# Tuning a minibinder, mutation by mutation

The target is the lipopolysaccharide core biosynthesis protein from Candidatus Magnetomorum sp. HK-1.

Target sequence: MNMAELYQYNQSLIDSATRLKEGHRNSLFNWFSAQPEGVRVDALRLMRKNLGKYKSKLNNETYAEILYSSLIVALNKMRIIETTKAHKRGMDSEQGRKITQIKIARIIEERKRSRNAKKRDFISQLFAEIDQLRKEGLSWREIEKYFLRNHRKKISYAYIQQEFNRIKNCRMKL

Starting binder: SSIFDVFMGLETREQVYAYAASLVRNRGMEEQEIIGTIQEKAMEKGLFDTPEVNEVLLEISNYFDEAWDAANQ

The predicted pose of the binder on its target:
């Protein structure tokens, strides 16, 4: 039996107001306890501002849950702010700038690889359909429009042609 | 594509502001709904609490702070 079962409260209201799962909410309190007192006090100032946004949800039965949710949202925002400040302090040093550039490059490369892999898989899966469209006389630009309209995939006609021809050449060698 | 993927591909503050405004206007999303959705996806991708994600979250938060301040002048 956990403590939530001993002390009744409106968990669904907290879930909807914060849009954060319990584990995330708990981690914010662990973070909060480790902050300097000035940061903790400033989080409470932000909580008060958030209460203004929840005025329509306040009543005697749910006041505590709304107060708690306002604090959680404030803590979430304060952690983002303080993490960003720490990152900027790291960027002000040569070492911090170098590390940040490496991390950014890694993220960009990861996005490119993920997008390209999905595009290659999609074109490979539809190879026979693309081949049929070409036999029916559609241009590569018309096939691009077909993909957007019928498969909701925006892939440039040049990339479609390039990958189709690569796959076709590979299959012909077999 | 996901809200996370769109936000992380944007290059300017003005693009972030425009997309955040469109989510409010077209999908009725509130600030914490947008923030929480991005953070949940970031956790799934192993990118939670990274500077790159948090800078985007801060820009989104700044958009909503500016909108709130303007409405309460």
């Amino acid at each position: 039996m956990n403590m939530a079962e001993l002390y009744q409260y409106n968990q669904s209201l907290i879930d909807s107001a914060t849009r954060l799962k319990e584990g995330h909410r708990n981690s914010l309190f662990n973070w909060f306890s480790a902050q300097p007192e000035g940061v903790r006090v400033d989080a409470l100032r932000l909580m008060r501002k958030n209460l203004g946004k929840y005025k329509s949800k306040l009543n005697n039965e749910t006041y505590a849950e709304i107060l708690y949710s306002s604090l959680i949202v404030a803590l979430n925002k304060m952690r983002i702010i303080e993490t960003t400040k720490a990152h900027k302090r790291g960027m002000d040093s040569e070492q911090g700038r170098k590390i940040t550039q490496i991390k950014i490059a890694r993220i960009i490369e990861e996005r490119k690889r993920s997008r390209n892999a999905k595009k290659r898989d999609f074109i490979s899966q539809l190879f026979a359909e693309i081949d049929q469209l070409r036999k029916e006389g559609l241009s590569w630009r018309e096939i691009e429009k077909y993909f957007l309209r019928n498969h909701r995939k925006k892939i440039s006609y040049a990339y479609i042609q390039q990958e189709f021809n690569r796959i076709k050449n590979c299959r012909m060698k077999l | 594509s996901s809200i996370f993927d769109v936000f992380m591909g944007l290059e300017t503050r003005e693009q972030v502001y425009a997309y955040a405004a469109s989510l409010v206007r077209n999908r009725g999303m509130e600030e914490q709904e947008i923030i929480g959705t991005i953070q949940e996806k970031a956790m799934e991708k192993g990118l939670f609490d990274t500077p790159e994600v948090n800078e985007v979250l801060l820009e989104i938060s700044n958009y909503f702070d500016e909108a709130w301040d303007a409405a309460n002048q």

All structures and effects described here are computed, and none has been checked by experiment.

## The interface rim and binder helix 1

What does the mutation E55T do in binder helix 4?

Result: Computed binding is about the same. E55 only grazes target T84 and H87, and threonine makes no lasting contact, so there seems little to lose. The starting binder remains the best design so far.

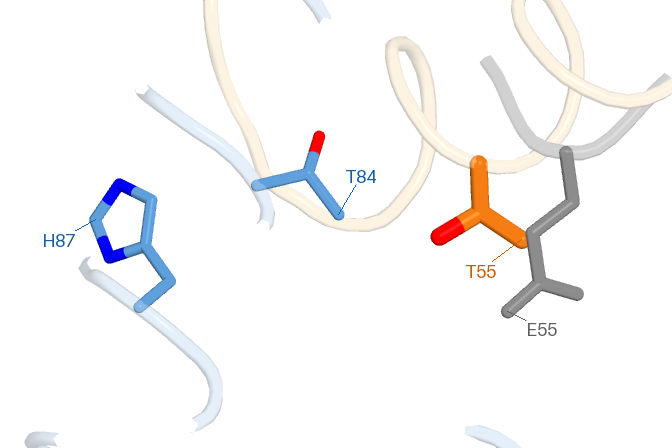
E55T near target T84 and H87, with the old side chain gray, the new one orange and target residues blue. Here and below, any dashes link polar atoms that lie close in one sampled model; only those that persist from model to model count as bonds in the text.

How does M8Y in helix 1 fare?

Result: The predicted effect is strongly negative, and M8 stays. Neither side chain holds on to the target, yet the binder repositions and its F48 meets target R79. The contacts do not explain the loss.

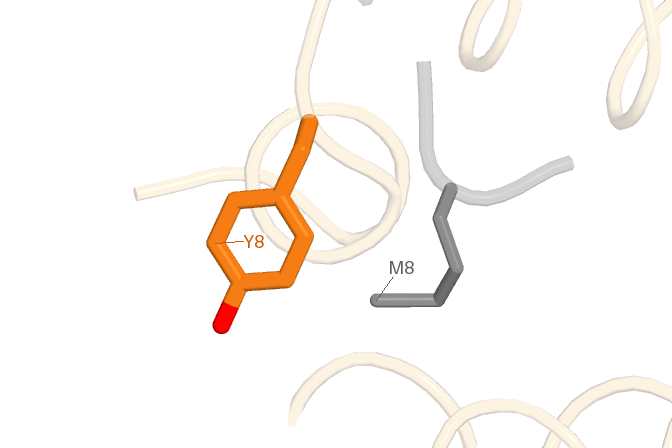
M8Y, with the old binder laid onto the new pose.

## Binder helix 3 and the target loop around R19

What happens with Q39K+L57S, in helices 3 and 4?

Result: This candidate is predicted to bind worse and is dropped. Lysine rests against target L20, giving up glutamine's contact with target H24 and hydrogen bond to target N76. Serine loses leucine's hydrophobic contact with target I80. The binder also moves, separating its Q32 from target T18. Either mutation could be responsible.

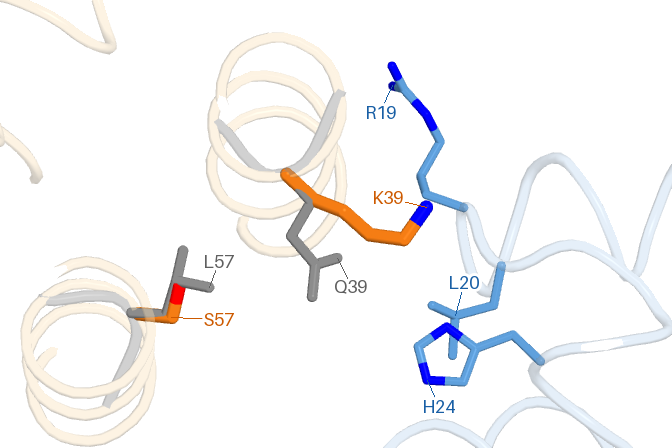
Q39K+L57S with target R19, L20 and H24, the old binder overlaid on the new pose.

What follows from Q32R in helix 3?

Result: Computed binding goes down sharply, so Q32 stays. Glutamine hydrogen-bonds to the backbone of target T18 and nestles against target T18 and V73. With arginine, the binder cannot be placed reliably. A longer, positive side chain may fit poorly in this lysine-rich site.

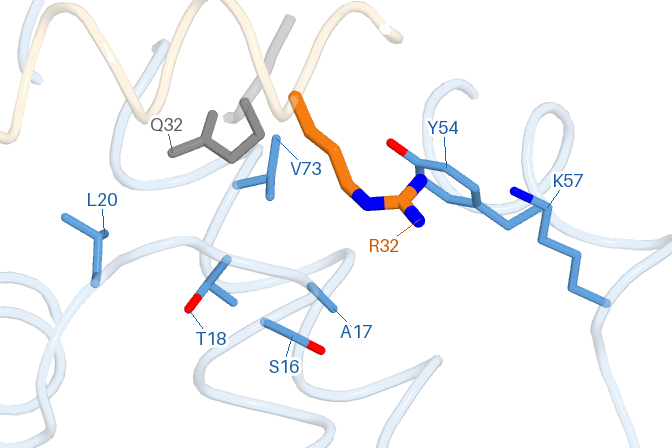
Q32R among target A17, T18, Y54, K57 and V73.

How does E33W+I35H affect the same helix?

Result: Predicted binding hardly changes, and neither mutation is kept. Tryptophan lies against target S16 and R19, perhaps offsetting the lost salt bridge to that arginine. Histidine, like isoleucine, only brushes target N76 and I80. In the altered pose, binder E31 pairs with target K77, while binder N54 and S61 lose their contacts.

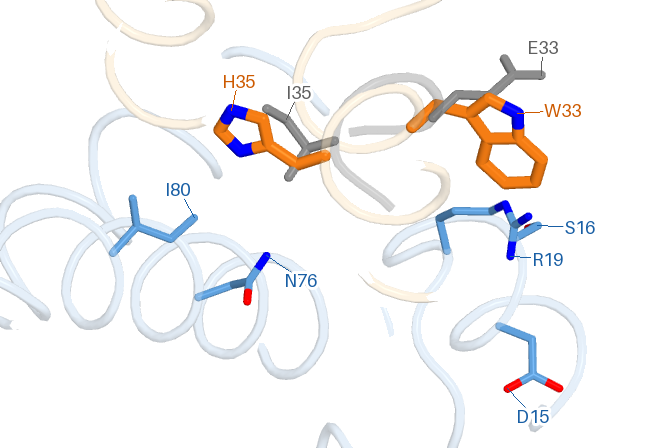
E33W+I35H with target S16, R19, N76 and I80.

What about an aromatic ring, with Q32W?

Result: The mutation is expected to reduce affinity and is set aside. Tryptophan reaches target K53, Y54 and V73, but its hydrogen bond goes to the backbone of target A17 instead of T18. Binder Q39 also leaves target H24. The broader packing apparently cannot replace glutamine's fit.

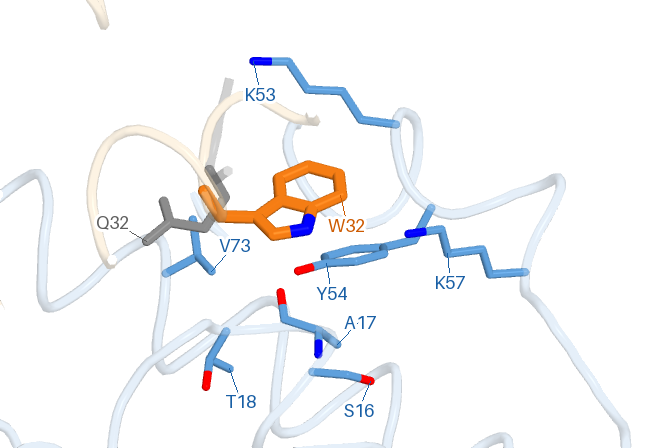
Q32W among target A17, T18, K53, Y54 and V73.

What does Q39N+D49G do, in helix 3 and the following loop?

Result: The pair is expected to hurt greatly and is discarded. The shorter asparagine loses the hydrogen bond to target N76 and the contact with target H24. Glycine removes a faint touch on target T83 and may loosen the loop. As the binder resettles, its Q32 and E33 lose their packing against target T18 and R19. The mutations' separate effects are unknown.

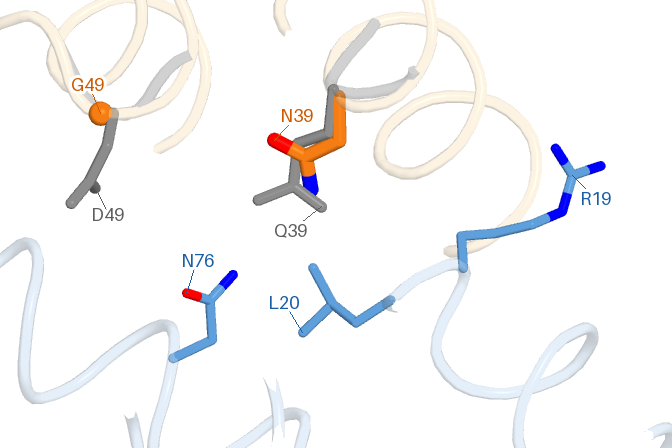
Q39N+D49G with target R19, L20 and N76, the old binder overlaid on the new pose.

## The ends of binder helix 4, with helices 1 and 3

How does E52D+D65S fare, toward opposite ends of helix 4?

Result: The candidate is predicted to bind far worse and is not kept. The binder moves, aspartate fails to reach target I104 as E52 does, and serine cannot maintain D65's salt bridge to target K77. Either loss might matter.

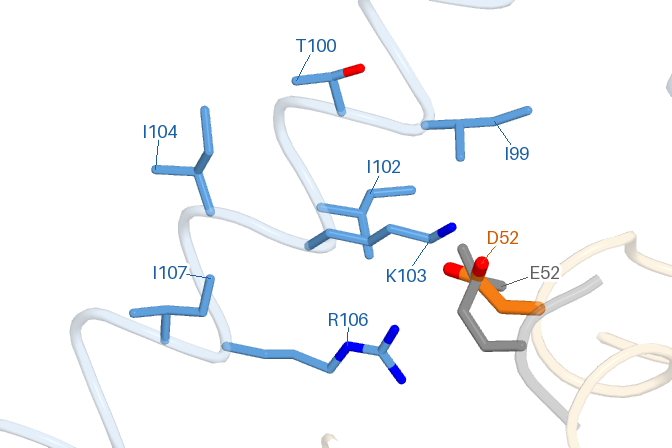
E52D near target T100, K103, I104 and I107.

What comes of V6K+Q32N, in helices 1 and 3?

Result: The predicted effect is negative, so both are dropped. Position 6 has no stable target contact before or after. In a changed pose, N32 still touches target V73 but hydrogen-bonds to target Y54 and the A17 backbone, leaving T18. This fits a preference for glutamine's reach, though V6K may contribute.

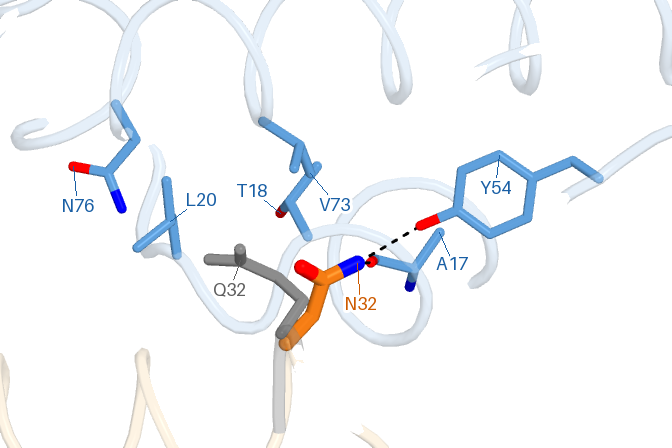
Q32N with target A17, T18, Y54 and V73.

What does G9Q do in helix 1?

Result: Computed binding stays level, and G9 remains. The binder adjusts its position, but neither residue engages the target consistently.

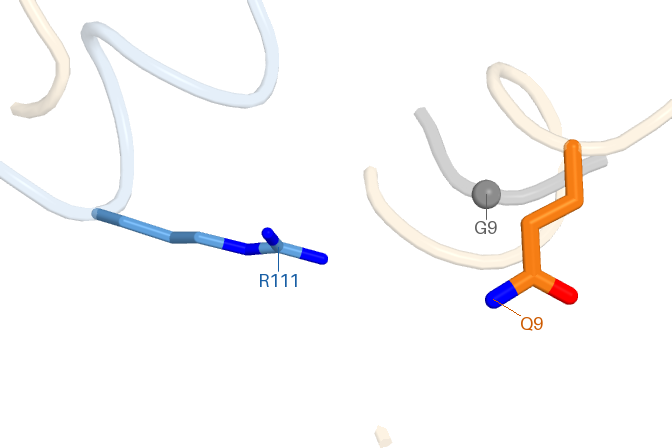
G9Q with target R111.

What happens with E52M in helix 4?

Result: The predicted effect is neutral, and E52 stays. The binder moves and methionine lacks the contact with target I104, which therefore seems dispensable. That casts suspicion on D65S in the earlier pair, although aspartate at 52 could carry its own cost.

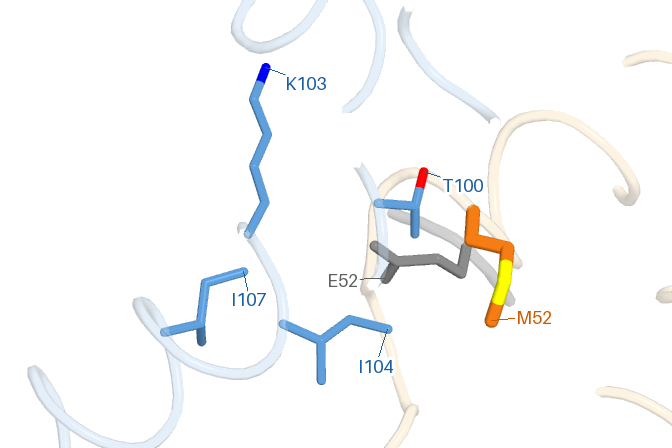
E52M near target T100, K103, I104 and I107.

## The target surfaces around I80 and R19

How does N54L+E55D in helix 4 fare?

Result: The pair is expected to enhance affinity and gives the new best design so far. N54 touches target I80, whereas leucine covers target I80 and T83. Position 55 stays marginal, skimming target T84 and K88 instead of T84 and H87. Binder D49 gains a backbone hydrogen bond to target H87. Leucine plausibly suits this largely nonpolar patch, but neither mutation is tested alone.

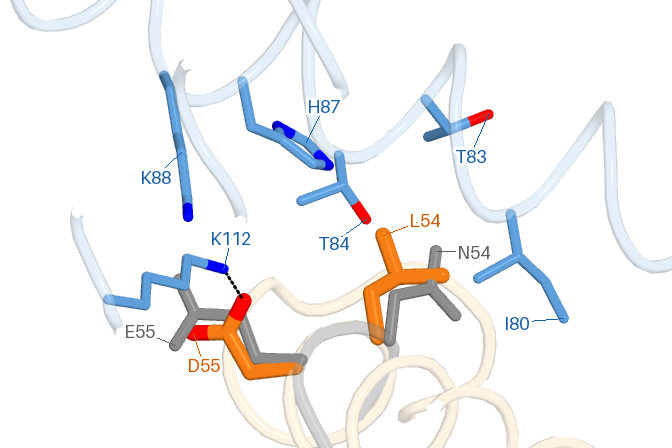
N54L+E55D with target I80, T83, T84, H87 and K88, the old binder overlaid on the new pose.

What does G36A do in helix 3 of that design?

Result: Computed binding goes up, and the mutation is carried forward. Glycine scarcely reaches target R19 and L20, while alanine sits against that arginine, its methyl group probably filling a small gap. Binder W68 also gains contact with target K49.

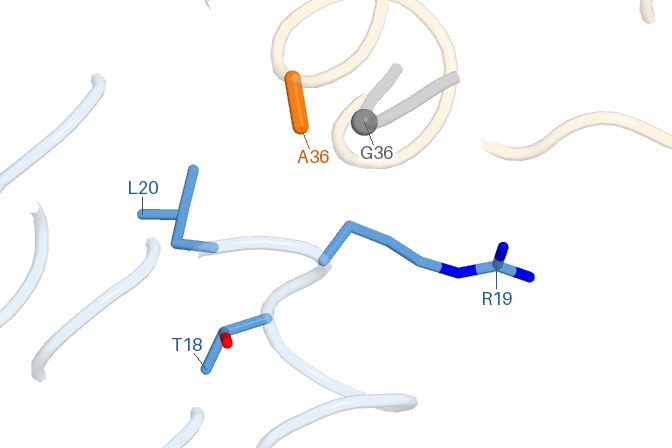
G36A beside target T18, R19 and L20.

What follows from L58F+D65E in helix 4?

Result: This candidate is predicted to bind about as well as the best design so far and is not adopted. With the binder repositioned, phenylalanine adds target I81 to the existing T84 contact, and glutamate bridges to target K49 as well as K77. The added contacts bring no clear net gain.

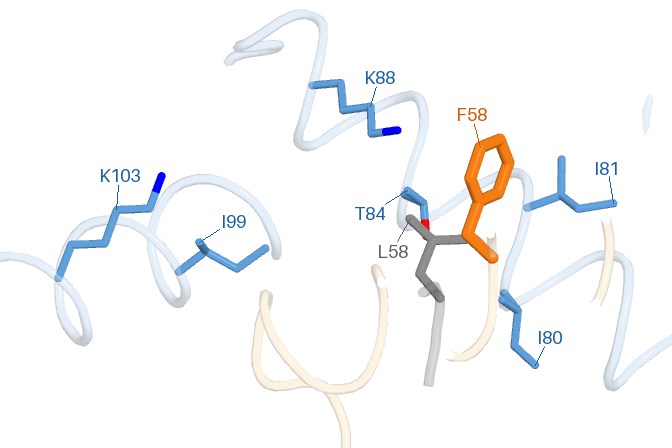
L58F near target I80, I81, T84 and K88.

What about E33S in helix 3?

Result: Expected affinity is essentially unchanged, and E33 stays. Serine remains against target R19 and replaces the salt bridge with a hydrogen bond. As the earlier tryptophan also suggests, a negative charge seems optional here.

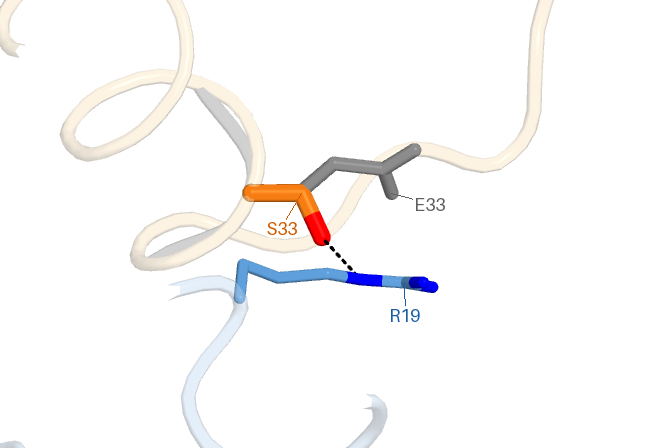
E33S beside target R19.

How does S61Y fare in the middle of helix 4?

Result: The mutation is expected to help and is kept. Serine's hydrogen bond to target K77 gives way to a ring lying against target K77 and I80. Binder L58 gains contact with target I80 and I81, while binder Q39 leaves target H24. Covering the lysine's hydrocarbon stem and the nearby isoleucine probably outweighs the lost bond.

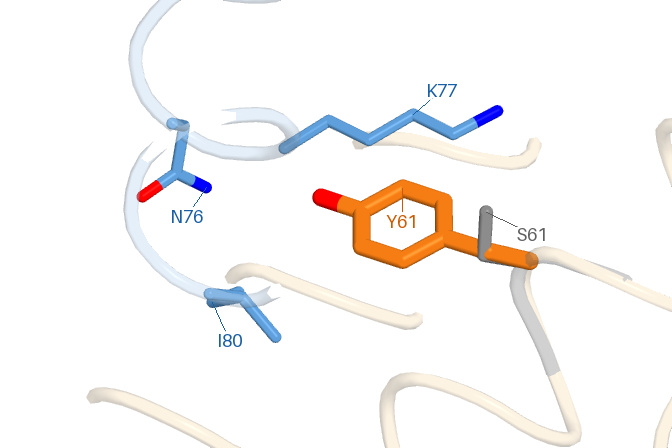
S61Y with target N76, K77 and I80, the old binder overlaid on the new pose.

## The whole interface

The best design overall carries G36A+N54L+E55D+S61Y. It is predicted to bind far better than the start, with a confidently modelled interface.

Final binder: SSIFDVFMGLETREQVYAYAASLVRNRGMEEQEIIATIQEKAMEKGLFDTPEVLDVLLEIYNYFDEAWDAANQ

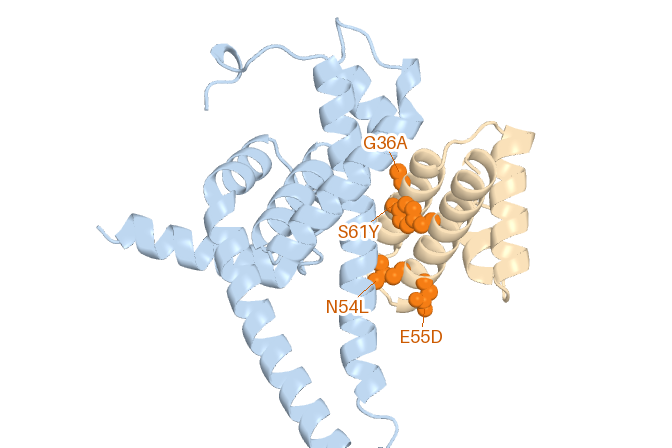
The final complex, with the target pale blue, the binder pale orange and the side chains of G36A+N54L+E55D+S61Y as orange spheres.

On binder helix 4, the predictions favor hydrophobic and aromatic side chains: L54, L57, L58 and Y61 gather around target I80, while W68 lies against target K49 and K53. On helix 3, they favor alanine at 36 against target R19 and glutamine at 32, bonded to the target T18 backbone. Glutamine at 39, bonded to target N76, also looks worth keeping, though it is only changed in pairs.

Acidic side chains complement the target's positive charges in the model: binder E30, E31, E40 and D49 pair with target K57, K53, K21 and R79 respectively, and binder D65 with target K49 and K77. Binder positions 9, 33 and 55 appear more tolerant. The predictions argue against M8Y and against replacing Q32, and less certainly against serine at 57 or 65.